How do you hold on to a surface that offers acids, bases and hydrophobic side chains all within a short reach? That is the problem at this site on the agglutinin biogenesis protein MshI, from Pseudomonadota, where helices rich in polar residues lie beside a partly hydrophobic loop. Our binder is a nanobody. All the structures and binding effects here are model predictions, and experiments might tell a different story.

Here is the target: MFDSAKIPLEVIDIPEMAQRNIAVRLEEPGRGLALLSFDDDSGLLTVTYNGELYLARHLDVGWEQMVNADEAAKQGYFDRITLELQRSLDNIERQFPFISISRLWVTYMPEAEALRAYLASNLYVAVSVLDLNEVFDFSRVPAVGALDNQARFFLTLGASLRHEEIAL

And here is our starting nanobody: QVKLQESGGGLVQPGGSLRLSCASSVPISSLNGMGWYRQAPGKQRELVAGITNYGTTNYADSVKGRFTISRDDAKNTVFLQMNSLTTEDTAVYYCNARLLIGDGLPKYWGQGTQVTVSS

Folding the sequences together gives this model.
């Protein structure tokens, strides 16, 4: 739980800036980075470059819809995500041709590997699943680092980074 | 309807080179991007390299530094230069194009060209 994790609740950020704070930790020097996160009923795509946010796009698909879907409906959700990603990447390339996106990261959630494989076979960027343990030390708060909890705590963790070093 | 035709595949020794071509039936400037995918026996089709209308390129990690994607708009053709080939590069290589139409993003595939790397 975040309460037991001691993350300050008064450090509240808008979702796209919270996500940007995490994305910056994943950037390769001189390259842009796309990060796709999900909560239970929606998704958020950001593109960052040199620590700055260049795109934020809300998606009407969350991880609960994908997990609870039969195979046909899940395919439909994956197609909608792919379409919005392609539109967003095309917009970035047209408006900011100096940004070369190195990788699309997808935050961990149920079905993350199935989505990663689908996106990797349908987009022109490399796609990886993000395990927050690769970015943060959760040894003092192992529940926050558990894969099953990462999607739930993702934006709150990002908001906490605005004013502090990594010291969780 | 976008039609894509690959050429340039074949048999090559490890360490050798091949150049694949993909000719498009429509101007490639009218498409949202083109790319090369490959499928080895028993494996899923995977992206090898992609190129956008704005010249931005992306490569699979396994081919970075060895493969180069390029385009020639006047010839309506996208190329894949493959250097330092290994047996792991053996696959059918498919050309792909994307076109954003209204609320759809149809994909167009070529029929594929076999690349075999064998000593």
């Amino acid at each position: 739980m975040f309460d037991s994790a001691k993350i300050p609740l008064e450090v509240i950020d808008i979702p796209e800036m919270a996500q940007r704070n995490i994305a910056v930790r994943l950037e390769e020097p001189g390259r842009g980075l796309a990060l796709l996160s999900f909560d239970d009923d929606s998704g958020l795509l950001t593109v960052t470059y040199n620590g700055e946010l260049y795109l934020a796009r809300h998606l009407d698909v969350g991880w609960e819809q994908m997990v609870n879907a039969d195979e046909a409906a899940k395919q439909g959700y994956f197609d909608r995500i792919t379409l919005e990603l392609q539109r967003s990447l095309d917009n970035i390339e047209r408006q900011f041709p100096f940004i070369s996106i190195s990788r699309l990261w997808v935050t961990y959630m149920p079905e993350a590997e199935a989505l990663r494989a689908y996106l990797a076979s349908n987009l022109y960027v490399a796609v990886s699943v993000l395990d927050l343990n690769e970015v943060f030390d959760f040894s003092r708060v192992p529940a926050v680092g558990a894969l099953d909890n990462q999607a739930r705590f993702f934006l709150t963790l990002g908001a906490s980074l605005r004013h502090e070093e990594i010291a969780l | 309807q976008v039609k894509l035709q690959e050429s340039g595949g074949g048999l090559v020794q490890p360490g050798g080179s091949l150049r694949l071509s993909c000719a498009s039936s429509v101007p490639i400037s009218s498409l949202n991007g083109m790319g090369w995918y490959r499928q080895a026996p028993g494996k899923q089709r995977e992206l090898v390299a992609g190129i956008t209308n704005y010249g931005t390129t992306n490569y699979a990690d396994s081919v970075k530094g060895r493969f180069t994607i390029s385009r020639d708009d006047a010839k309506n053709t996208v190329f894949l230069q493959m250097n330092s080939l290994t047996t792991e590069d053996t696959a059918v290589y498919y050309c792909n194009a994307r076109l954003l139409i209204g609320d759809g993003l149809p994909k167009y595939w070529g029929q594929g060209t076999q690349v075999t790397v064998s000593s």

At the outset, the binder's CDR3 reaches target L83, Q86, R87, N122 and Y124. CDR1 meets target D90, CDR2 spans from target E93 to V125, and the framework joins in too. We compare each variant with the best design so far, which we call the template.

## N96->Y

We begin in CDR3 with N96->Y, and get a poorer predicted binder. The asparagine hydrogen-bonds to target Y124. The variant cannot be placed reliably, but a bulky ring probably cannot reproduce that short polar link. We keep N96.

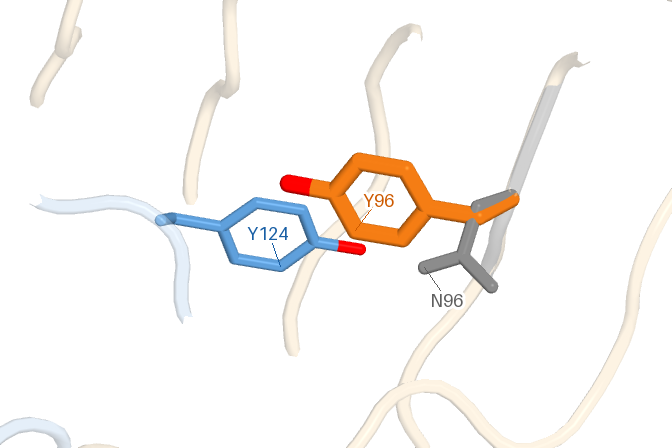
N96->Y near target Y124, with the variant laid onto the template's pose, the old side chain gray, the new one orange and the target's residues blue. Dashes in these pictures mark polar contacts in a single prediction; the description keeps to bonds found in a majority of the models.

## Y54->R

In CDR2, Y54->R gives a better predicted binder. The tyrosine lies against target E93 and R94; the arginine stays against E93 and hydrogen-bonds to the backbone of target P97. A long, positive donor plausibly suits that spot beside an acid. Neighbours adjust as well: binder T52 trades target E93 for Y124, while binder N58 lets go of Y124. This becomes our template.

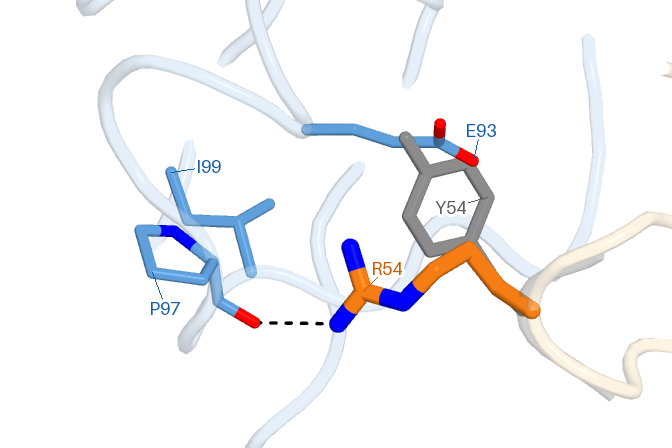
Y54->R with target E93, P97 and I99, the old binder laid onto the new pose.

## T52->N

Nearby in CDR2, T52->N makes a far poorer predicted binder. The threonine rests against target Y124 and V125, and no dependable pose emerges with asparagine. Perhaps those hydrophobic neighbours prefer a methyl group to an amide.

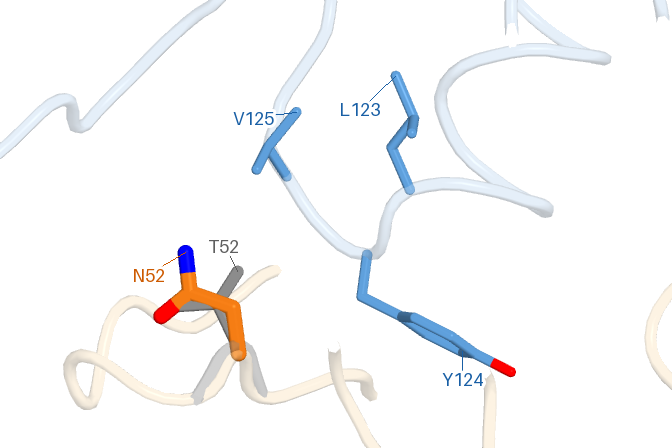
T52->N laid onto the template's pose, with target L123, Y124 and V125.

## L100->Y

With L100->Y in CDR3, we have a much poorer predicted binder. Leucine lies against target R87, and remember that arginine has a greasy stalk beneath its charge. A rigid ring may fit there less well, though its placement is uncertain.

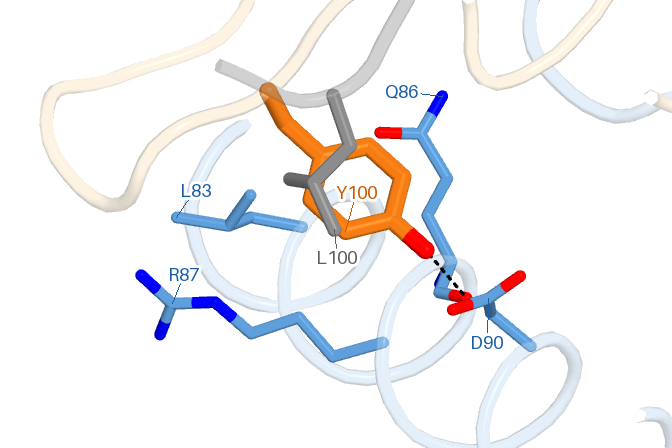
L100->Y with target L83, Q86, R87 and D90.

## G33->T

The CDR1 variant G33->T is a far poorer predicted binder. Glycine only grazes target Y124, and the variant has no convincing pose. A branched side chain could crowd the interface or strain the loop.

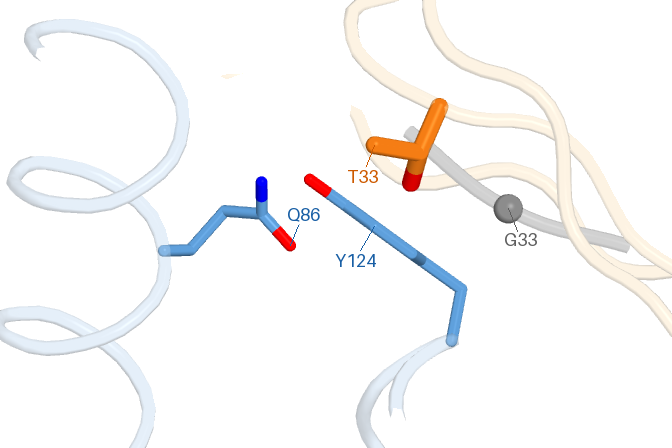
G33->T with target Q86 and Y124.

## D103->F

Back in CDR3, D103->F yields a much poorer predicted binder. Aspartate forms a salt bridge with target R87. We cannot say where the phenylalanine sits, but it has no charge to offer, which likely explains the loss.

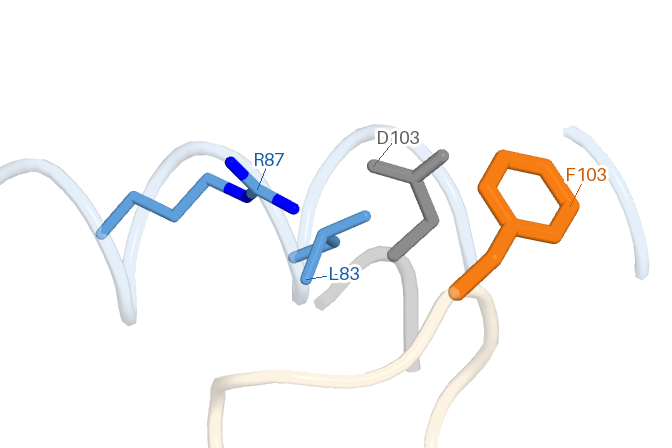
D103->F with target L83 and R87.

## G104->E

One residue along, G104->E is a poorer predicted binder. This glycine just brushes target L83, and the variant's pose is unresolved. An extra acid beside binder D103 might be unfavorable, but the contacts do not settle it.

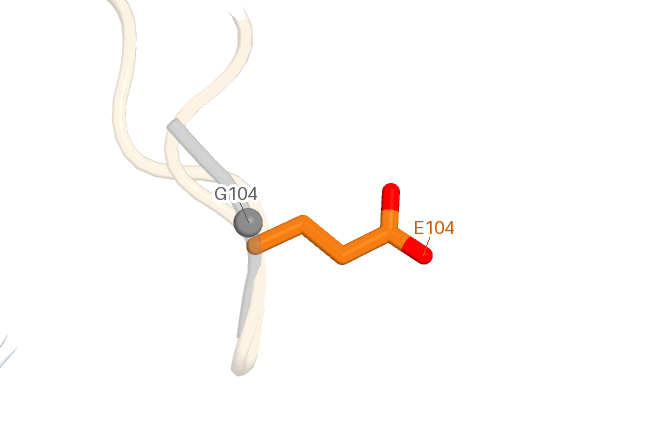
G104->E, with no target residue close enough to draw.

## G102->W

The substitution G102->W, also in CDR3, produces a far poorer predicted binder. The glycine backbone hydrogen-bonds to target R87. Without a trustworthy new pose, we can only infer that tryptophan disturbs the loop shape behind that bond.

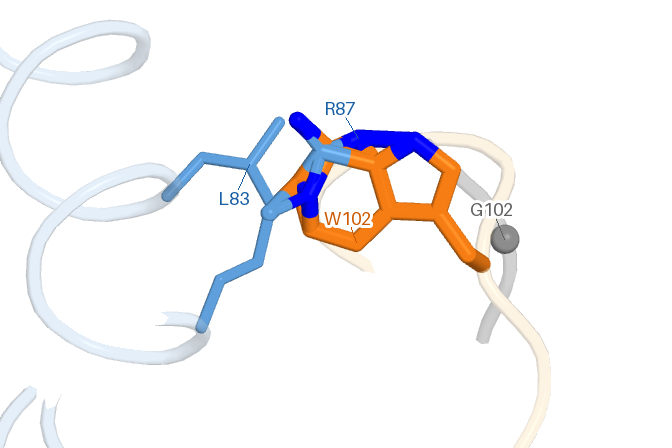
G102->W with target L83 and R87.

## G35->I

At the end of CDR1, G35->I leaves us with a much poorer predicted binder. Glycine makes only glancing contact with target Y124. The variant's position is unclear, but isoleucine may take up room that the target's ring needs.

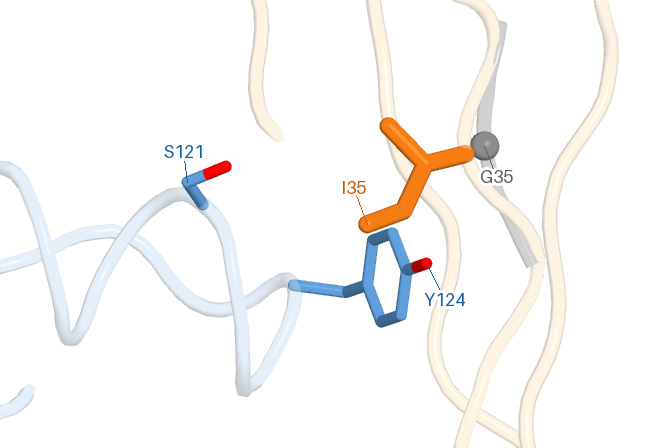
G35->I laid onto the template's pose, with target S121 and Y124.

## G104->P

In CDR3, G104->P gives a poorer predicted binder. There is only glycine's faint contact with target L83 to lose, and no reliable new pose to inspect. Proline restricts the backbone, possibly in a way that does not suit this loop.

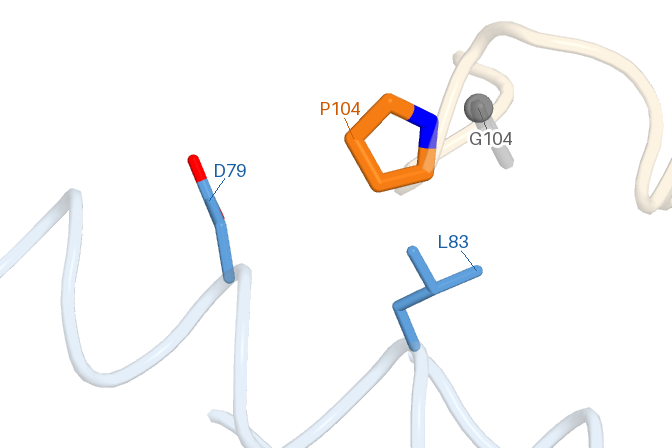
G104->P with target D79 and L83.

## K107->T

Further along CDR3, K107->T is a far poorer predicted binder. Lysine hydrogen-bonds to target N122. Threonine can make hydrogen bonds too, but is probably too short to make this one; the modelled complex is too uncertain to tell.

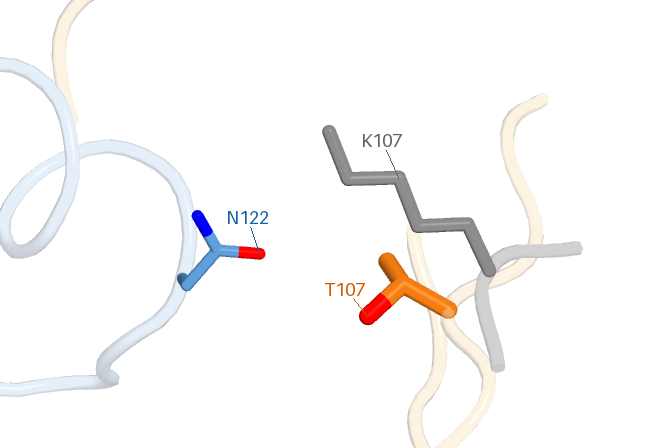
K107->T with target N122.

## G104->L

With G104->L, we get a much poorer predicted binder. You might expect leucine to turn glycine's light touch on target L83 into a hydrophobic contact, but no credible pose supports that, and the drop goes unexplained. Our template still carries only Y54->R.

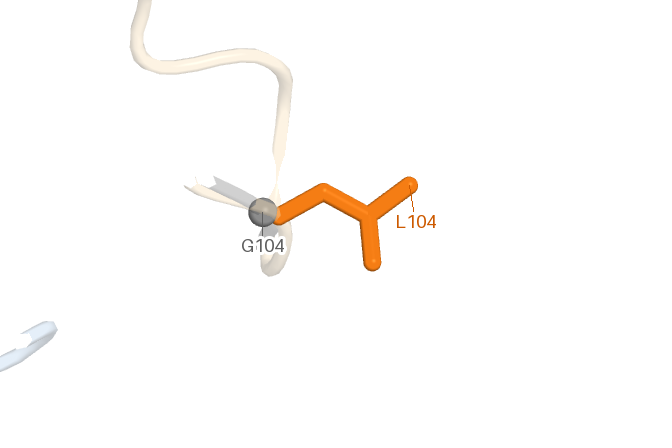
G104->L, with no target residue near enough to show.

## R98->Y

The CDR3 substitution R98->Y makes a far better predicted binder. Arginine hydrogen-bonds to target N122 and leans on Y124. Tyrosine keeps the Y124 contact, and both lies against and hydrogen-bonds to target Q86. Its ring and hydroxyl seem well suited to bridging the target's loop and helix.

The pose also shifts. The backbone of binder G35 now bonds to target Y124, and binder Y37 meets that same residue while moving its hydrogen bond from the backbone of target S121 to that of L123. Binder N32 gives up target Q86 and D90. We carry this variant forward.

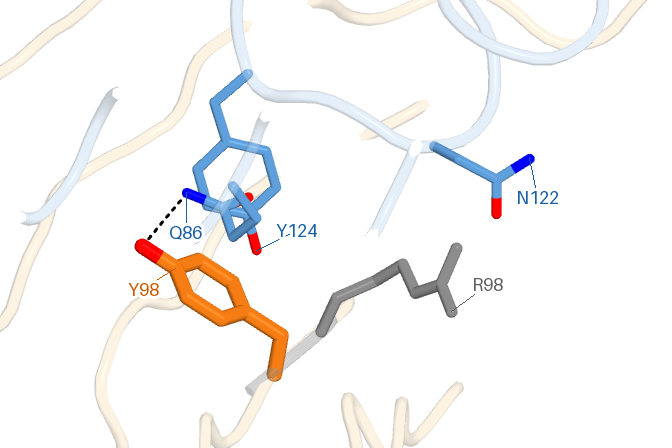
R98->Y with target Q86, N122 and Y124.

## N96->Y on the Y98 template

On this template, N96->Y is a far poorer predicted binder. The asparagine now nestles against target Y124 and hydrogen-bonds to it through both backbone and side chain. Tyrosine again yields no clear pose, presumably being too large for so close a fit.

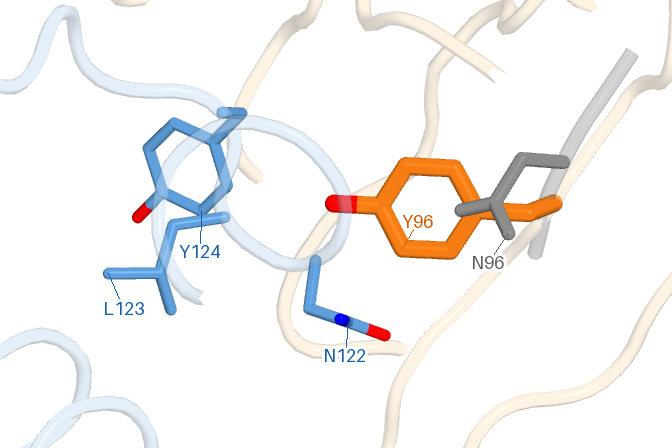
N96->Y with target N122, L123 and Y124.

## N53->Y

In CDR2, N53->Y gives a much poorer predicted binder. The asparagine has no consistent contact with the target, and the variant cannot be placed with confidence, so contacts offer no explanation.

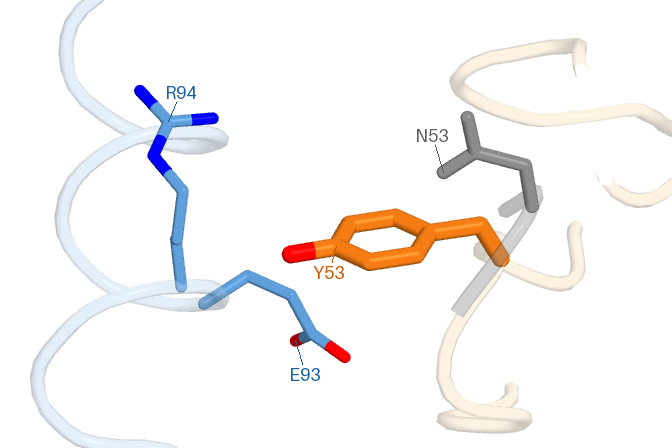
N53->Y with target E93 and R94.

## G50->M

Also in CDR2, G50->M results in a far poorer predicted binder. Glycine skims target Y124, whereas methionine, in a different pose, lies against the target's Y54, F96 and F98. The added bulk may be incompatible with the original fit, and the new hydrophobic contacts apparently do not compensate.

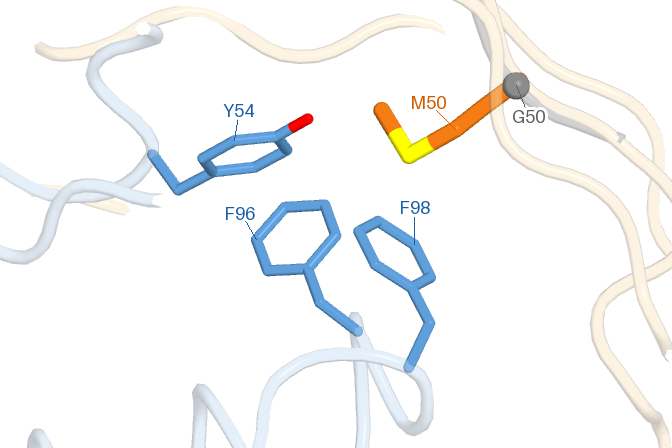
G50->M with target Y54, F96 and F98, the old binder laid onto the new pose.

## G104->R

In CDR3, G104->R is a better predicted binder. Like glycine, arginine hardly meets target L83. The gains appear elsewhere, as binder N58 hydrogen-bonds to the backbone of target I101 and rests against S102. Since glutamate, proline and leucine all fare worse than glycine, albeit on an earlier template, a flexible positive side chain may suit this position, but its own contacts do not show why. We keep R104.

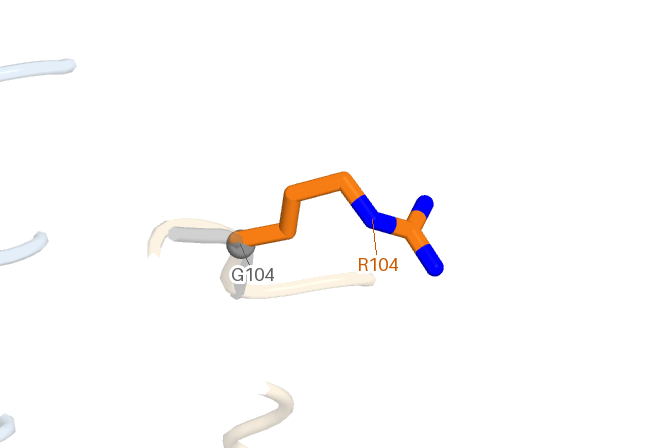
G104->R, with no target residue within drawing distance.

## Y98->A

Trimming the CDR3 ring with Y98->A makes a much poorer predicted binder. Alanine still touches target Y124 and bonds to it through its backbone, but tyrosine's contacts with target Q86 vanish. So do the backbone hydrogen bonds from binder G35 to target Y124 and from binder R45 to target S121. A close approach of like charges, binder R54 and target R94, also disappears, evidently without making up the difference. This suggests that the tyrosine supports the wider interface, and it stays.

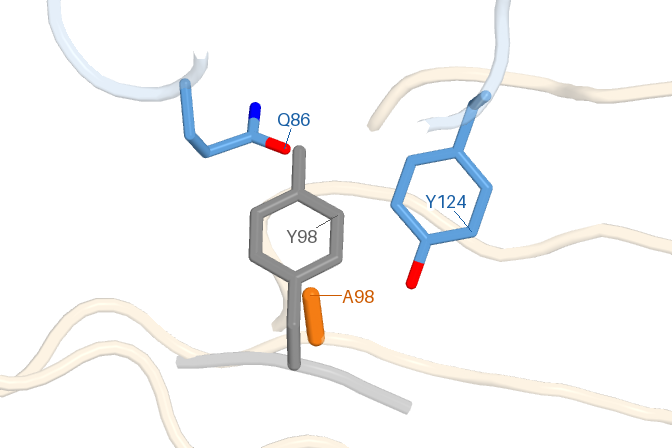
Y98->A with target Q86 and Y124.

## The resulting design

Our best design overall carries Y54->R, R98->Y and G104->R. It is a far better predicted binder than the start, with moderate confidence in the modelled interface.

Here is its sequence: QVKLQESGGGLVQPGGSLRLSCASSVPISSLNGMGWYRQAPGKQRELVAGITNRGTTNYADSVKGRFTISRDDAKNTVFLQMNSLTTEDTAVYYCNAYLLIGDRLPKYWGQGTQVTVSS

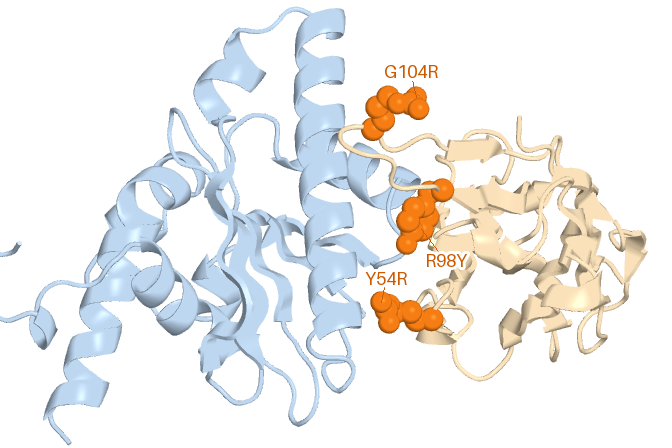
The whole final complex, with the target pale blue, the binder pale orange and the side chains that differ from the start as orange spheres.

So what does this target want? The predictions favor a binder that surrounds target Y124, with a compact hydrogen-bonding asparagine at binder position 96, a tyrosine at 98 that also reaches target Q86, and framework Y37 and L47 alongside. Binder glycines 33, 35 and 50 appear to leave the necessary room.

Around target R87, they favor the binder's aliphatic L100, the backbone of G102 and the negative charge of D103. They also prefer a long donor, binder K107, for target N122, and binder T52 and R54 against target E93. Arginine is favored at binder position 104, for less clear reasons.

What the predictions discourage is adding bulk at the small residues around target Y124, shrinking binder Y98, or giving up the salt bridge for a hydrophobic ring. And as binder N53 reminds us, a residue with no lasting target contact is not necessarily free to change.